A binder for this site faced a problem of mixed chemistry. The target, an L,D-transpeptidase catalytic domain from Bacillota, presented strands and loops in which aromatic rings and other nonpolar groups lay close to amides, charged side chains and exposed backbone. Covering nonpolar surface is generally favorable, but polar groups covered along with it give up their water and need new hydrogen-bonding partners.

Target sequence: MAYQIFISVGKKRMTVTRNGRTIRRYPIAVGKMLTPTPVGTYTIINKQPNPGGPFGVMWMGLSAPHYGIHGTNDPSSIGKNVSKGCIRMFNKDVLELSRMVPVGTRVYIGR

Starting sequence of the 75-residue minibinder: SEIARVLAKIAYARAQIRKYKRRLRRARRRRAGTSSSSRRRRYSRQATYAYTQLQINYILLDEYQEELAKAIANQ

This is the structural model for those sequences.
Amino acid sequence: MAYQIFISVGKKRMTVTRNGRTIRRYPIAVGKMLTPTPVGTYTIINKQPNPGGPFGVMWMGLSAPHYGIHGTNDPSSIGKNVSKGCIRMFNKDVLELSRMVPVGTRVYIGR
Amino acid sequence: SEIARVLAKIAYARAQIRKYKRRLRRARRRRAGTSSSSRRRRYSRQATYAYTQLQINYILLDEYQEELAKAIANQ
């Protein structure tokens, strides 16, 4: 069973596939123009529920330094270019994602 | 004061970064130095937790530094 995550910075959308089939799509917030979310191929390397601060209910770290997929305490930011590069999700969505995909899941970030 | 509050947050984040840099190096060293599978798993968990804290605190530090700049500008 192979999960993959595809992030479109331009569309501000995450697509999750399992064995090559789309099973979920989520709206996301991405980085500002001056601090863009870095395009590339990464993996999920850690998870922490309830990380504190602005991260909402879940943190999932990426193999890139200082980047992650996390929840938010500001749901109005979803769908916007507002972060310093991290991927923000609604808290309900990041919890669902966290239960679905394991550490080691590949994350492809493109335009 | 707003500036004093933000400086305290910066100091805390910097202290957390120093702490978890040390813990990460130590956990990696201890993992490399043991043949015990149970100890290797324990040290791997410690390394993972330390790196998670580093990722989080570097992001917080950047946020607090921006908050400080805004607080100074509003002075």
């Amino acid at each position: 069973m192979a999960y993959q995550i595809f992030i479109s910075v331009g569309k501000k959308r995450m697509t999750v596939t399992r064995n090559g089939r789309t099973i979920r799509r989520y709206p996301i917030a991405v980085g500002k123009m001056l601090t863009p979310t870095p395009v590339g191929t990464y993996t999920i390397i850690n998870k922490q529920p309830n990380p504190g601060g602005p991260f909402g209910v879940m943190w999932m770290g990426l193999s890139a330094p200082h980047y992650g997929i996390h929840g938010t305490n500001d749901p109005s930011s979803i769908g916007k270019n507002v972060s310093k590069g991290c991927i923000r999700m609604f808290n309900k969505d990041v919890l669902e994602l966290s239960r679905m995909v394991p550490v080691g899941t590949r994350v492809y970030i493109g335009r | 004061s707003e500036i004093a509050r933000v400086l305290a947050k910066i100091a805390y984040a910097r202290a957390q970064i120093r702490k978890y840099k040390r813990r990460l190096r130590r956990a990696r060293r201890r993992r490399a130095g043991t043949s015990s599978s149970s100890r290797r798993r324990r040290y791997s968990r410690q390394a993972t937790y330390a790196y998670t804290q580093l990722q989080i605190n570097y992001i917080l530090l950047d946020e607090y530094q921006e908050e400080l700049a805004k607080a100074i500008a509003n002075q």

All structures and binding outcomes described here were computed, not measured.

The binder initially met the target through its second helix. Binder Tyr51 rested on target Ile45, while binder Thr52, Gln53 and Gln55 formed hydrogen bonds in the region of target Asn46 and Gln48. Further along, binder Ile56, Ile59 and Leu60 covered a patch around target Phe55 and Trp59, and binder Asp62 and Glu66 reached target Lys84. Each mutant was made from, and compared with, the best design up to that point, called the working design.

## Mutant 1: Tyr51→Asn

Tyr51→Asn was predicted to be strongly unfavorable for binding. In the starting design, this tyrosine on the binder's second helix lay against Ile45 on a target strand. The mutant could not be placed on the target with confidence, so its contacts were unknown. A short, polar amide was probably a poor substitute for a broad ring over a hydrocarbon side chain, and the tyrosine was kept.

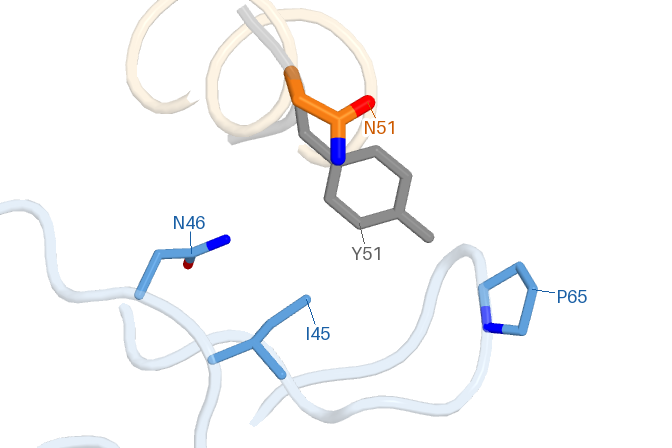
Binder Tyr51→Asn near target Ile45, Asn46 and Pro65, with the old side chain in gray, the new one in orange and target residues in blue. The close-ups each come from a single predicted structure, whose polar contacts are dashed; only those that persist from model to model count as bonds in the text.

## Mutant 2: Tyr49→Arg + Glu63→Ile

After Tyr49→Arg + Glu63→Ile, predicted binding to the target improved. Both positions lay on the second helix. Binder Tyr49 had only grazed target Gln48, and the arginine found no lasting partner. Binder Glu63 had only brushed target Lys84, whereas the isoleucine packed against it, a reminder that lysine offers a hydrocarbon stem as well as a charge.

Binder Gln55 also gained a hydrogen bond to the backbone of target Ala64 and contact with target Pro65. Meanwhile, binder Ile59 lost touch with target His66, and binder Glu66 lost its salt bridge to target Lys84. The new packing may have helped, but neither replacement was tested alone. Both entered the working design.

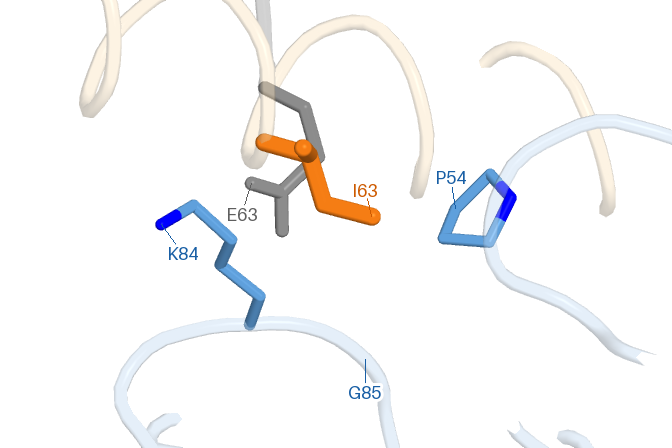
Binder Glu63→Ile with target Pro54, Lys84 and Gly85.

## Mutant 3: Gln55→Gly

With Gln55→Gly in place, the binder was expected to bind far more loosely. The glutamine had hydrogen-bonded to target Asn46 and to the backbone of target Leu62 and Ala64, while lying against target Trp59 and Pro65. No reliable complex emerged for the mutant. Glycine has no side chain to make these bonds and also tends to destabilize helices, so either effect could have contributed. The replacement was dropped.

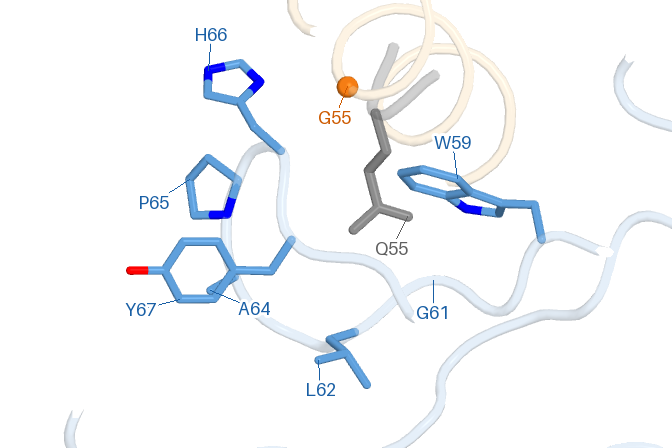
Binder Gln55→Gly with target Trp59, Leu62, Ala64, Pro65 and neighboring residues.

## Mutant 4: Tyr51→Lys

Tyr51→Lys was computed to be highly unfavorable for binding. As with asparagine, the model settled on no dependable arrangement once the ring against target Ile45 was gone. Lysine is long but flexible and charged, which suggested that reach alone could not replace a flat, largely nonpolar face. The working design retained Tyr51.

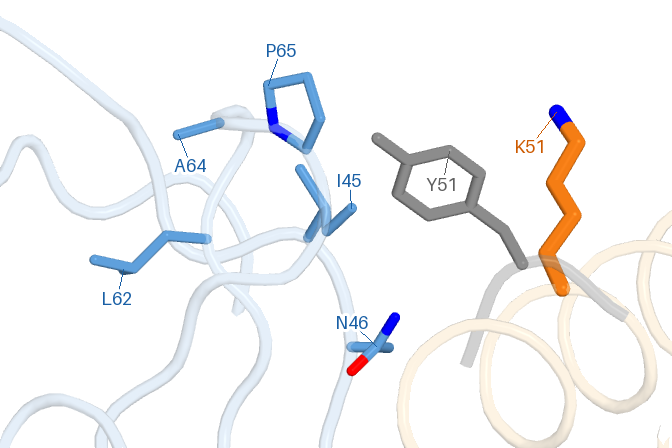
Binder Tyr51→Lys with target Ile45, Asn46, Leu62, Ala64 and Pro65.

## Mutant 5: Asp62→Val

Following Asp62→Val, modelled binding was essentially unchanged. In the working design, this second-helix aspartate no longer had a steady partner on the target. Valine reached target Met33, and binder Ile56 picked up target Gln48, but binder Gln55 lost its contacts with target Ala64 and Pro65. The gains and losses may have offset each other, and the valine was not carried forward.

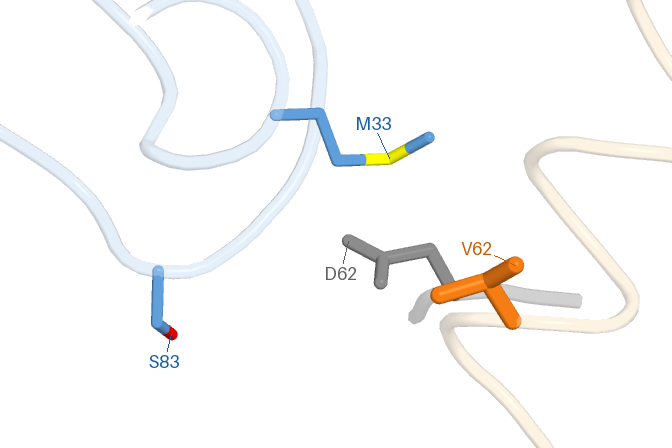
Binder Asp62→Val with target Met33 and Ser83.

## Mutant 6: Lys21→Glu

Carrying Lys21→Glu, the binder was predicted to bind about as before. This position lay on the first helix, where neither side chain made sustained contact with the target, although binder Ile59 regained target His66 in the mutant. Reversing a charge away from the interface apparently mattered little, and the lysine stayed.

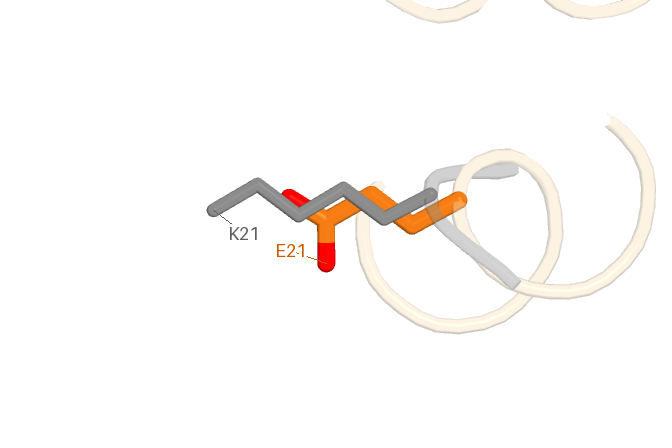
Binder Lys21→Glu, with no target residue near enough to be drawn.

## Mutant 7: Thr48→Asp + Leu60→Met

Thr48→Asp + Leu60→Met was predicted to be very unfavorable for binding. On the second helix, binder Thr48 had lightly touched target Ile45 and Asn46, and binder Leu60 had packed against the loop residues Pro54 and Phe55 of the target. The mutant's position on the target was uncertain. A carboxylate beside target Ile45 could have been costly, as could the exchange of leucine for a more flexible chain, but the two effects could not be separated. Neither replacement was kept.

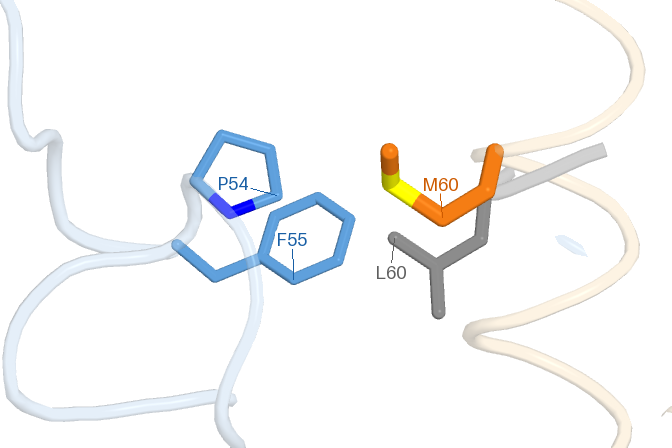
Binder Leu60→Met with target Pro54 and Phe55.

## Mutant 8: Ile59→Val

Computed binding improved after Ile59→Val. The isoleucine, on the second helix, had contacted target Phe55 and Trp59. Valine held on to both and also reached target His66 and Cys86, despite being one carbon smaller. Binder Ile56 gained target Gln48 and binder Ile63 gained target Phe55, while binder Gln55 lost target Pro65.

When a smaller side chain touches more of the target, one reasonable inference is that it has let the helix sit more snugly. Val59 joined the working design.

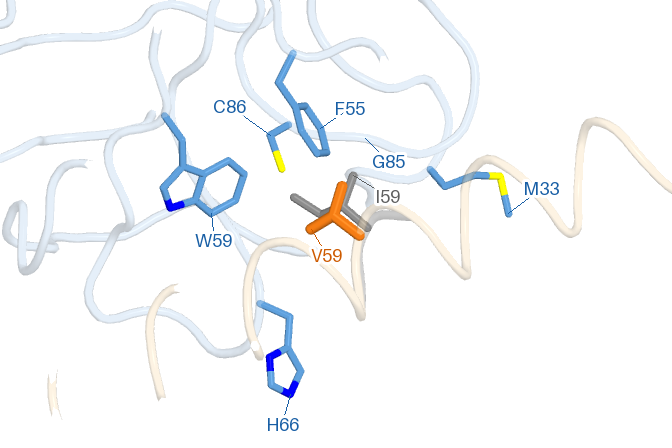
Binder Ile59→Val with target Phe55, Trp59, His66, Cys86 and neighboring residues.

## Mutant 9: Ile56→Leu

With Ile56→Leu, the binder was expected to hold the target about as tightly as before. Both isomers packed against target Phe55 and Trp59, but leucine traded target Gln48 for target Pro51. Binder Ile63 shifted from target Phe55 to Pro54, and binder Glu66 lost a hydrogen bond that it had by then formed with target Ser83. The aromatic patch seemed to accept either branching pattern, and the working design kept isoleucine.

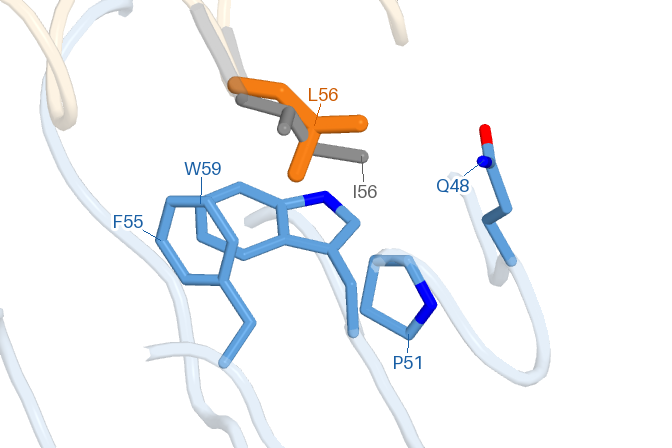
Binder Ile56→Leu with target Gln48, Pro51, Phe55 and Trp59.

## Mutant 10: Tyr51→Leu

Tyr51→Leu was modelled as unfavorable for binding, though less severely than the asparagine and lysine replacements. Leucine failed to maintain the tyrosine's contact with target Ile45, and a new hydrogen bond from binder Gln55 to the backbone of target Tyr67 did not make up the difference. Hydrophobicity alone thus appeared insufficient here, with the length and breadth of the ring probably counting too. Tyr51 remained.

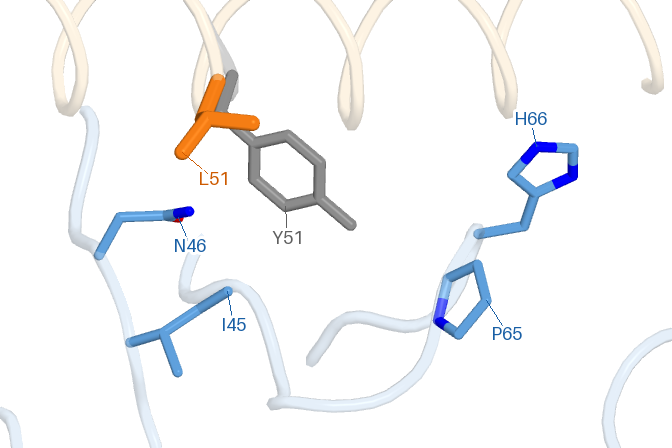
Binder Tyr51→Leu with target Ile45, Asn46, Pro65 and His66.

## Mutant 11: Ile56→His

Predicted binding was reduced after Ile56→His. Histidine still touched target Phe55 and Trp59 but gave up target Gln48. Binder Gln55 and Tyr58 gained contact with target Pro65, while binder Ile63 lost target Phe55 and binder Glu66 lost its bond to target Ser83. Leucine had shed the same contacts without penalty, so the likelier cause was a polar, rigid imidazole sitting on a nonpolar patch. The replacement was set aside.

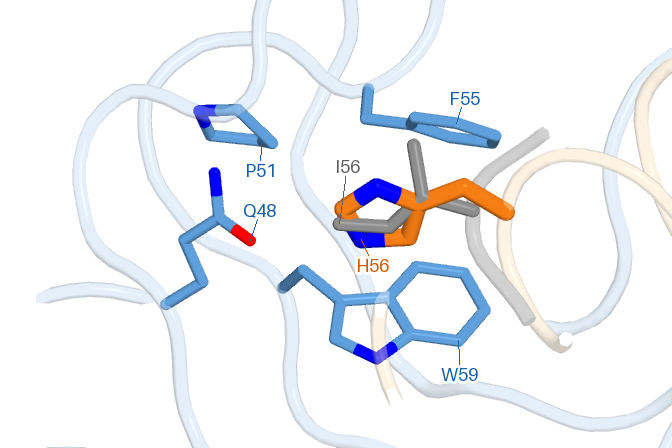
Binder Ile56→His with target Gln48, Pro51, Phe55 and Trp59.

## Mutant 12: Tyr51→Trp + Thr52→Asn

Once Tyr51→Trp + Thr52→Asn was introduced, the binder was predicted to bind much more weakly. Binder Tyr51 had covered target Ile45, and the adjacent Thr52 had both packed against and hydrogen-bonded to target Asn46. The mutant yielded no trustworthy binding geometry. The indole may have been too bulky, or asparagine may have failed to reproduce threonine's compact fit. With the cause unresolved, both replacements were discarded.

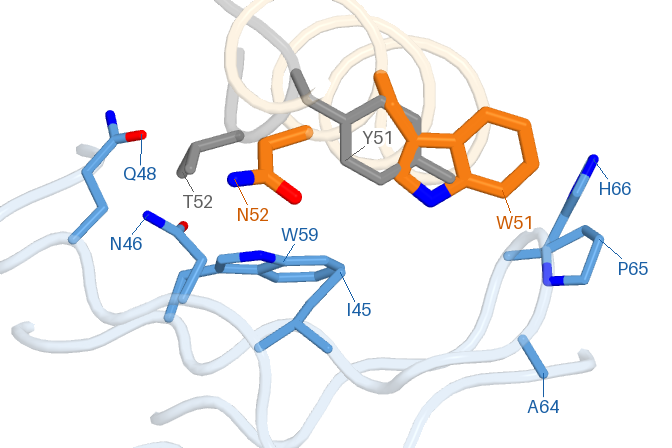
Binder Tyr51→Trp + Thr52→Asn with target Ile45, Asn46, Gln48 and neighboring residues.

## Mutant 13: Gln53→Ser + Gln55→Tyr

Gln53→Ser + Gln55→Tyr was computed to be strongly unfavorable for binding. Binder Gln53 had hydrogen-bonded to target Gln48, and binder Gln55 to target Asn46 and the backbone of target Leu62 and Ala64. No convincing complex was obtained. Serine is much shorter than glutamine, and tyrosine cannot mimic the donor and acceptor geometry of an amide, so either change could have disrupted these bonds. Both glutamines were retained.

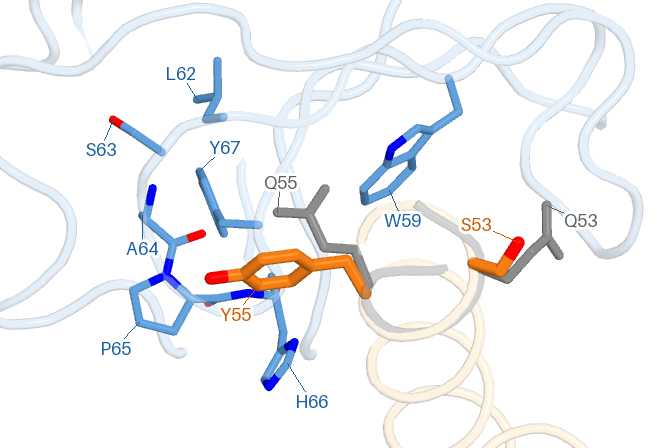
Binder Gln53→Ser + Gln55→Tyr laid onto the earlier design's pose, with target Trp59, Leu62, Ala64 and neighboring residues.

## Mutant 14: Tyr58→His

After Tyr58→His, expected binding stayed about the same. The old and new rings on the second helix both packed against His66 in a target loop, and no other contact changed. A smaller, more polar ring seemed adequate for this partner. As it offered no clear advantage, the tyrosine was kept.

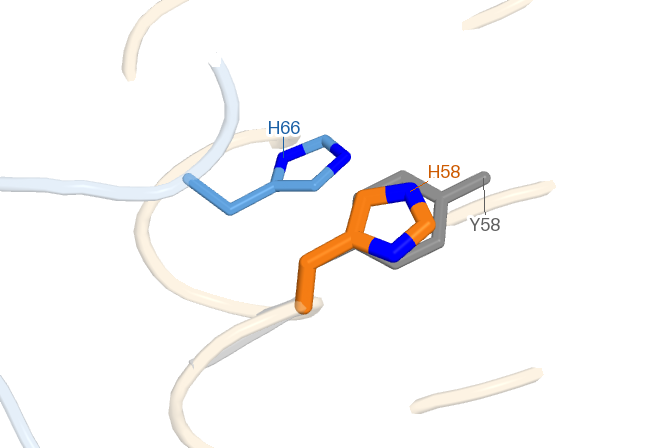
Binder Tyr58→His with target His66.

## Mutant 15: Gln55→Tyr + Leu60→Val

Bearing Gln55→Tyr + Leu60→Val, the binder was predicted to bind far less tightly. The pair removed the hydrogen-bonding amide of binder Gln55 and shortened the side chain that had covered target Pro54 and Phe55. The model could not dock the mutant reliably. Every mutant lacking Gln55 had fared this way, which pointed toward that position, although the valine may also have contributed. The working design did not change.

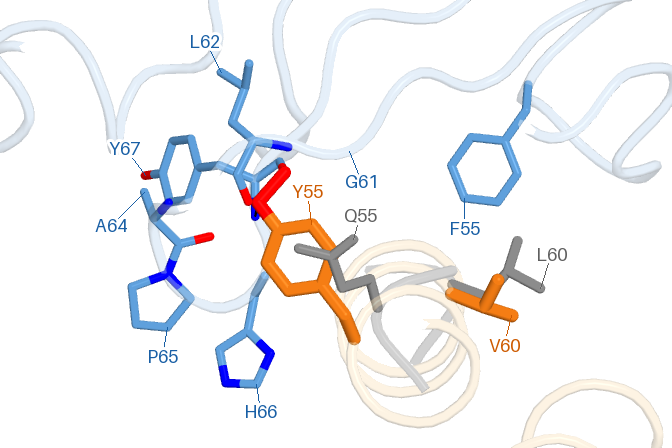
Binder Gln55→Tyr + Leu60→Val with target Phe55, Leu62, Ala64 and neighboring residues.

## Mutant 16: Val59→Trp + Asp62→Trp

Val59→Trp + Asp62→Trp was modelled as highly unfavorable for binding. Like the valine, the tryptophan at binder position 59 contacted target Phe55 and Trp59. It lost target Cys86, spread to target Met33, Lys84 and Gly85, and hydrogen-bonded to the backbone of target His66. The tryptophan at binder position 62 found no stable partner, where the aspartate had skimmed target Lys84.

Binder Ile63 gained target Pro54, but binder Leu60 lost it, and binder Glu66 lost its bond to target Ser83. A wider spread of contacts evidently did not ensure a better fit. Crowding at position 59 would agree with the earlier preference for valine, but the pairing left this unproven. Neither tryptophan was retained.

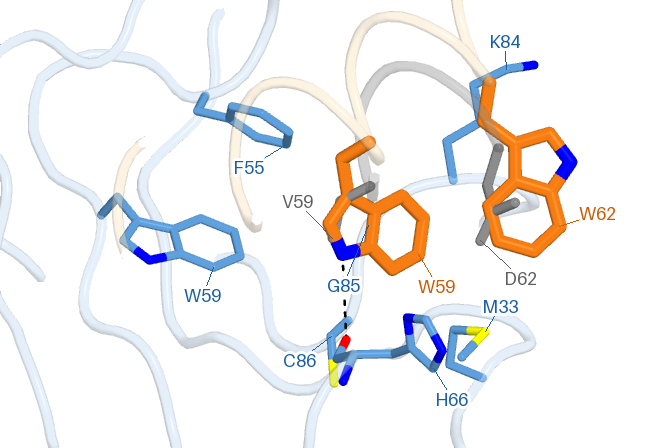
Binder Val59→Trp + Asp62→Trp with target Met33, Phe55, Trp59, His66, Lys84, Gly85 and Cys86.

## Mutant 17: Ile56→Met

Predicted binding to the target improved after Ile56→Met. Methionine touched the same target residues as isoleucine: Gln48, Phe55 and Trp59. Binder Tyr51 gained target His66 as binder Val59 lost it, and binder Ile63 moved from target Phe55 to Pro54. These exchanges did not by themselves explain the gain. An unbranched, polarizable thioether may have fitted the aromatic rings better than the branched isoleucine and leucine or the polar histidine. Met56 was taken into the working design.

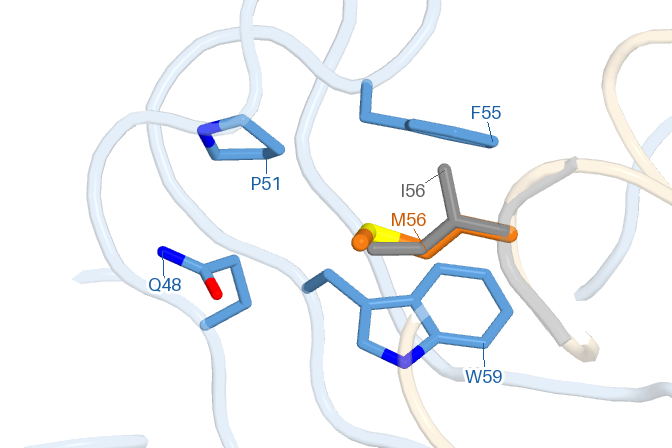
Binder Ile56→Met with target Gln48, Pro51, Phe55 and Trp59.

## The resulting design

The best design overall combined Tyr49→Arg + Ile56→Met + Ile59→Val + Glu63→Ile. It was predicted to bind far better than the starting design, with a confidently modelled interface.

Final sequence: SEIARVLAKIAYARAQIRKYKRRLRRARRRRAGTSSSSRRRRYSRQATRAYTQLQMNYVLLDIYQEELAKAIANQ

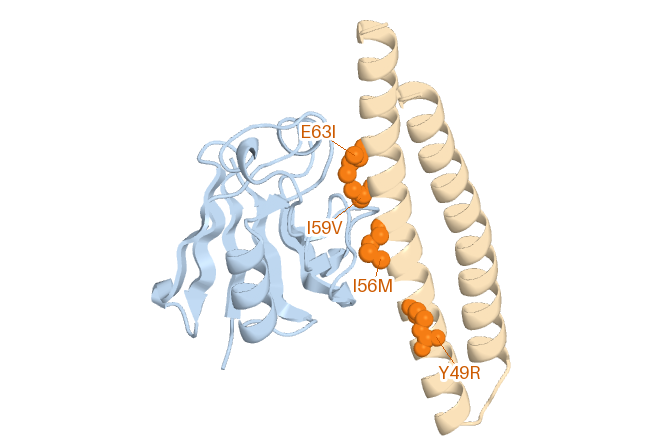
The whole final complex, with the target in pale blue, the binder in pale orange and side chains that differ from the start as orange spheres.

## What the target asked of a binder

The predictions favored a helix with precise polar contacts beside a closely fitted nonpolar patch. Binder position 51 called for tyrosine against target Ile45 and His66, and position 55 for glutamine, bonded to target Asn46 and the backbone of target Leu62. Over target Phe55 and Trp59, the preferred side chains were a flexible, nonpolar methionine at binder position 56 and a compact valine at 59.

Binder Thr52 on target Asn46, and binder Leu60 and Ile63 on target Pro54, supported this arrangement, although none was varied alone. Binder Asp62 and Glu66 met target Lys84 at the end of the site. There was latitude at binder position 58, where either ring tested suited target His66, and at position 62, which accepted valine.

The predictions argued against asparagine, lysine or leucine at binder position 51, against removing the amide at 55, against a polar ring at 56, and against bulky tryptophans together at 59 and 62.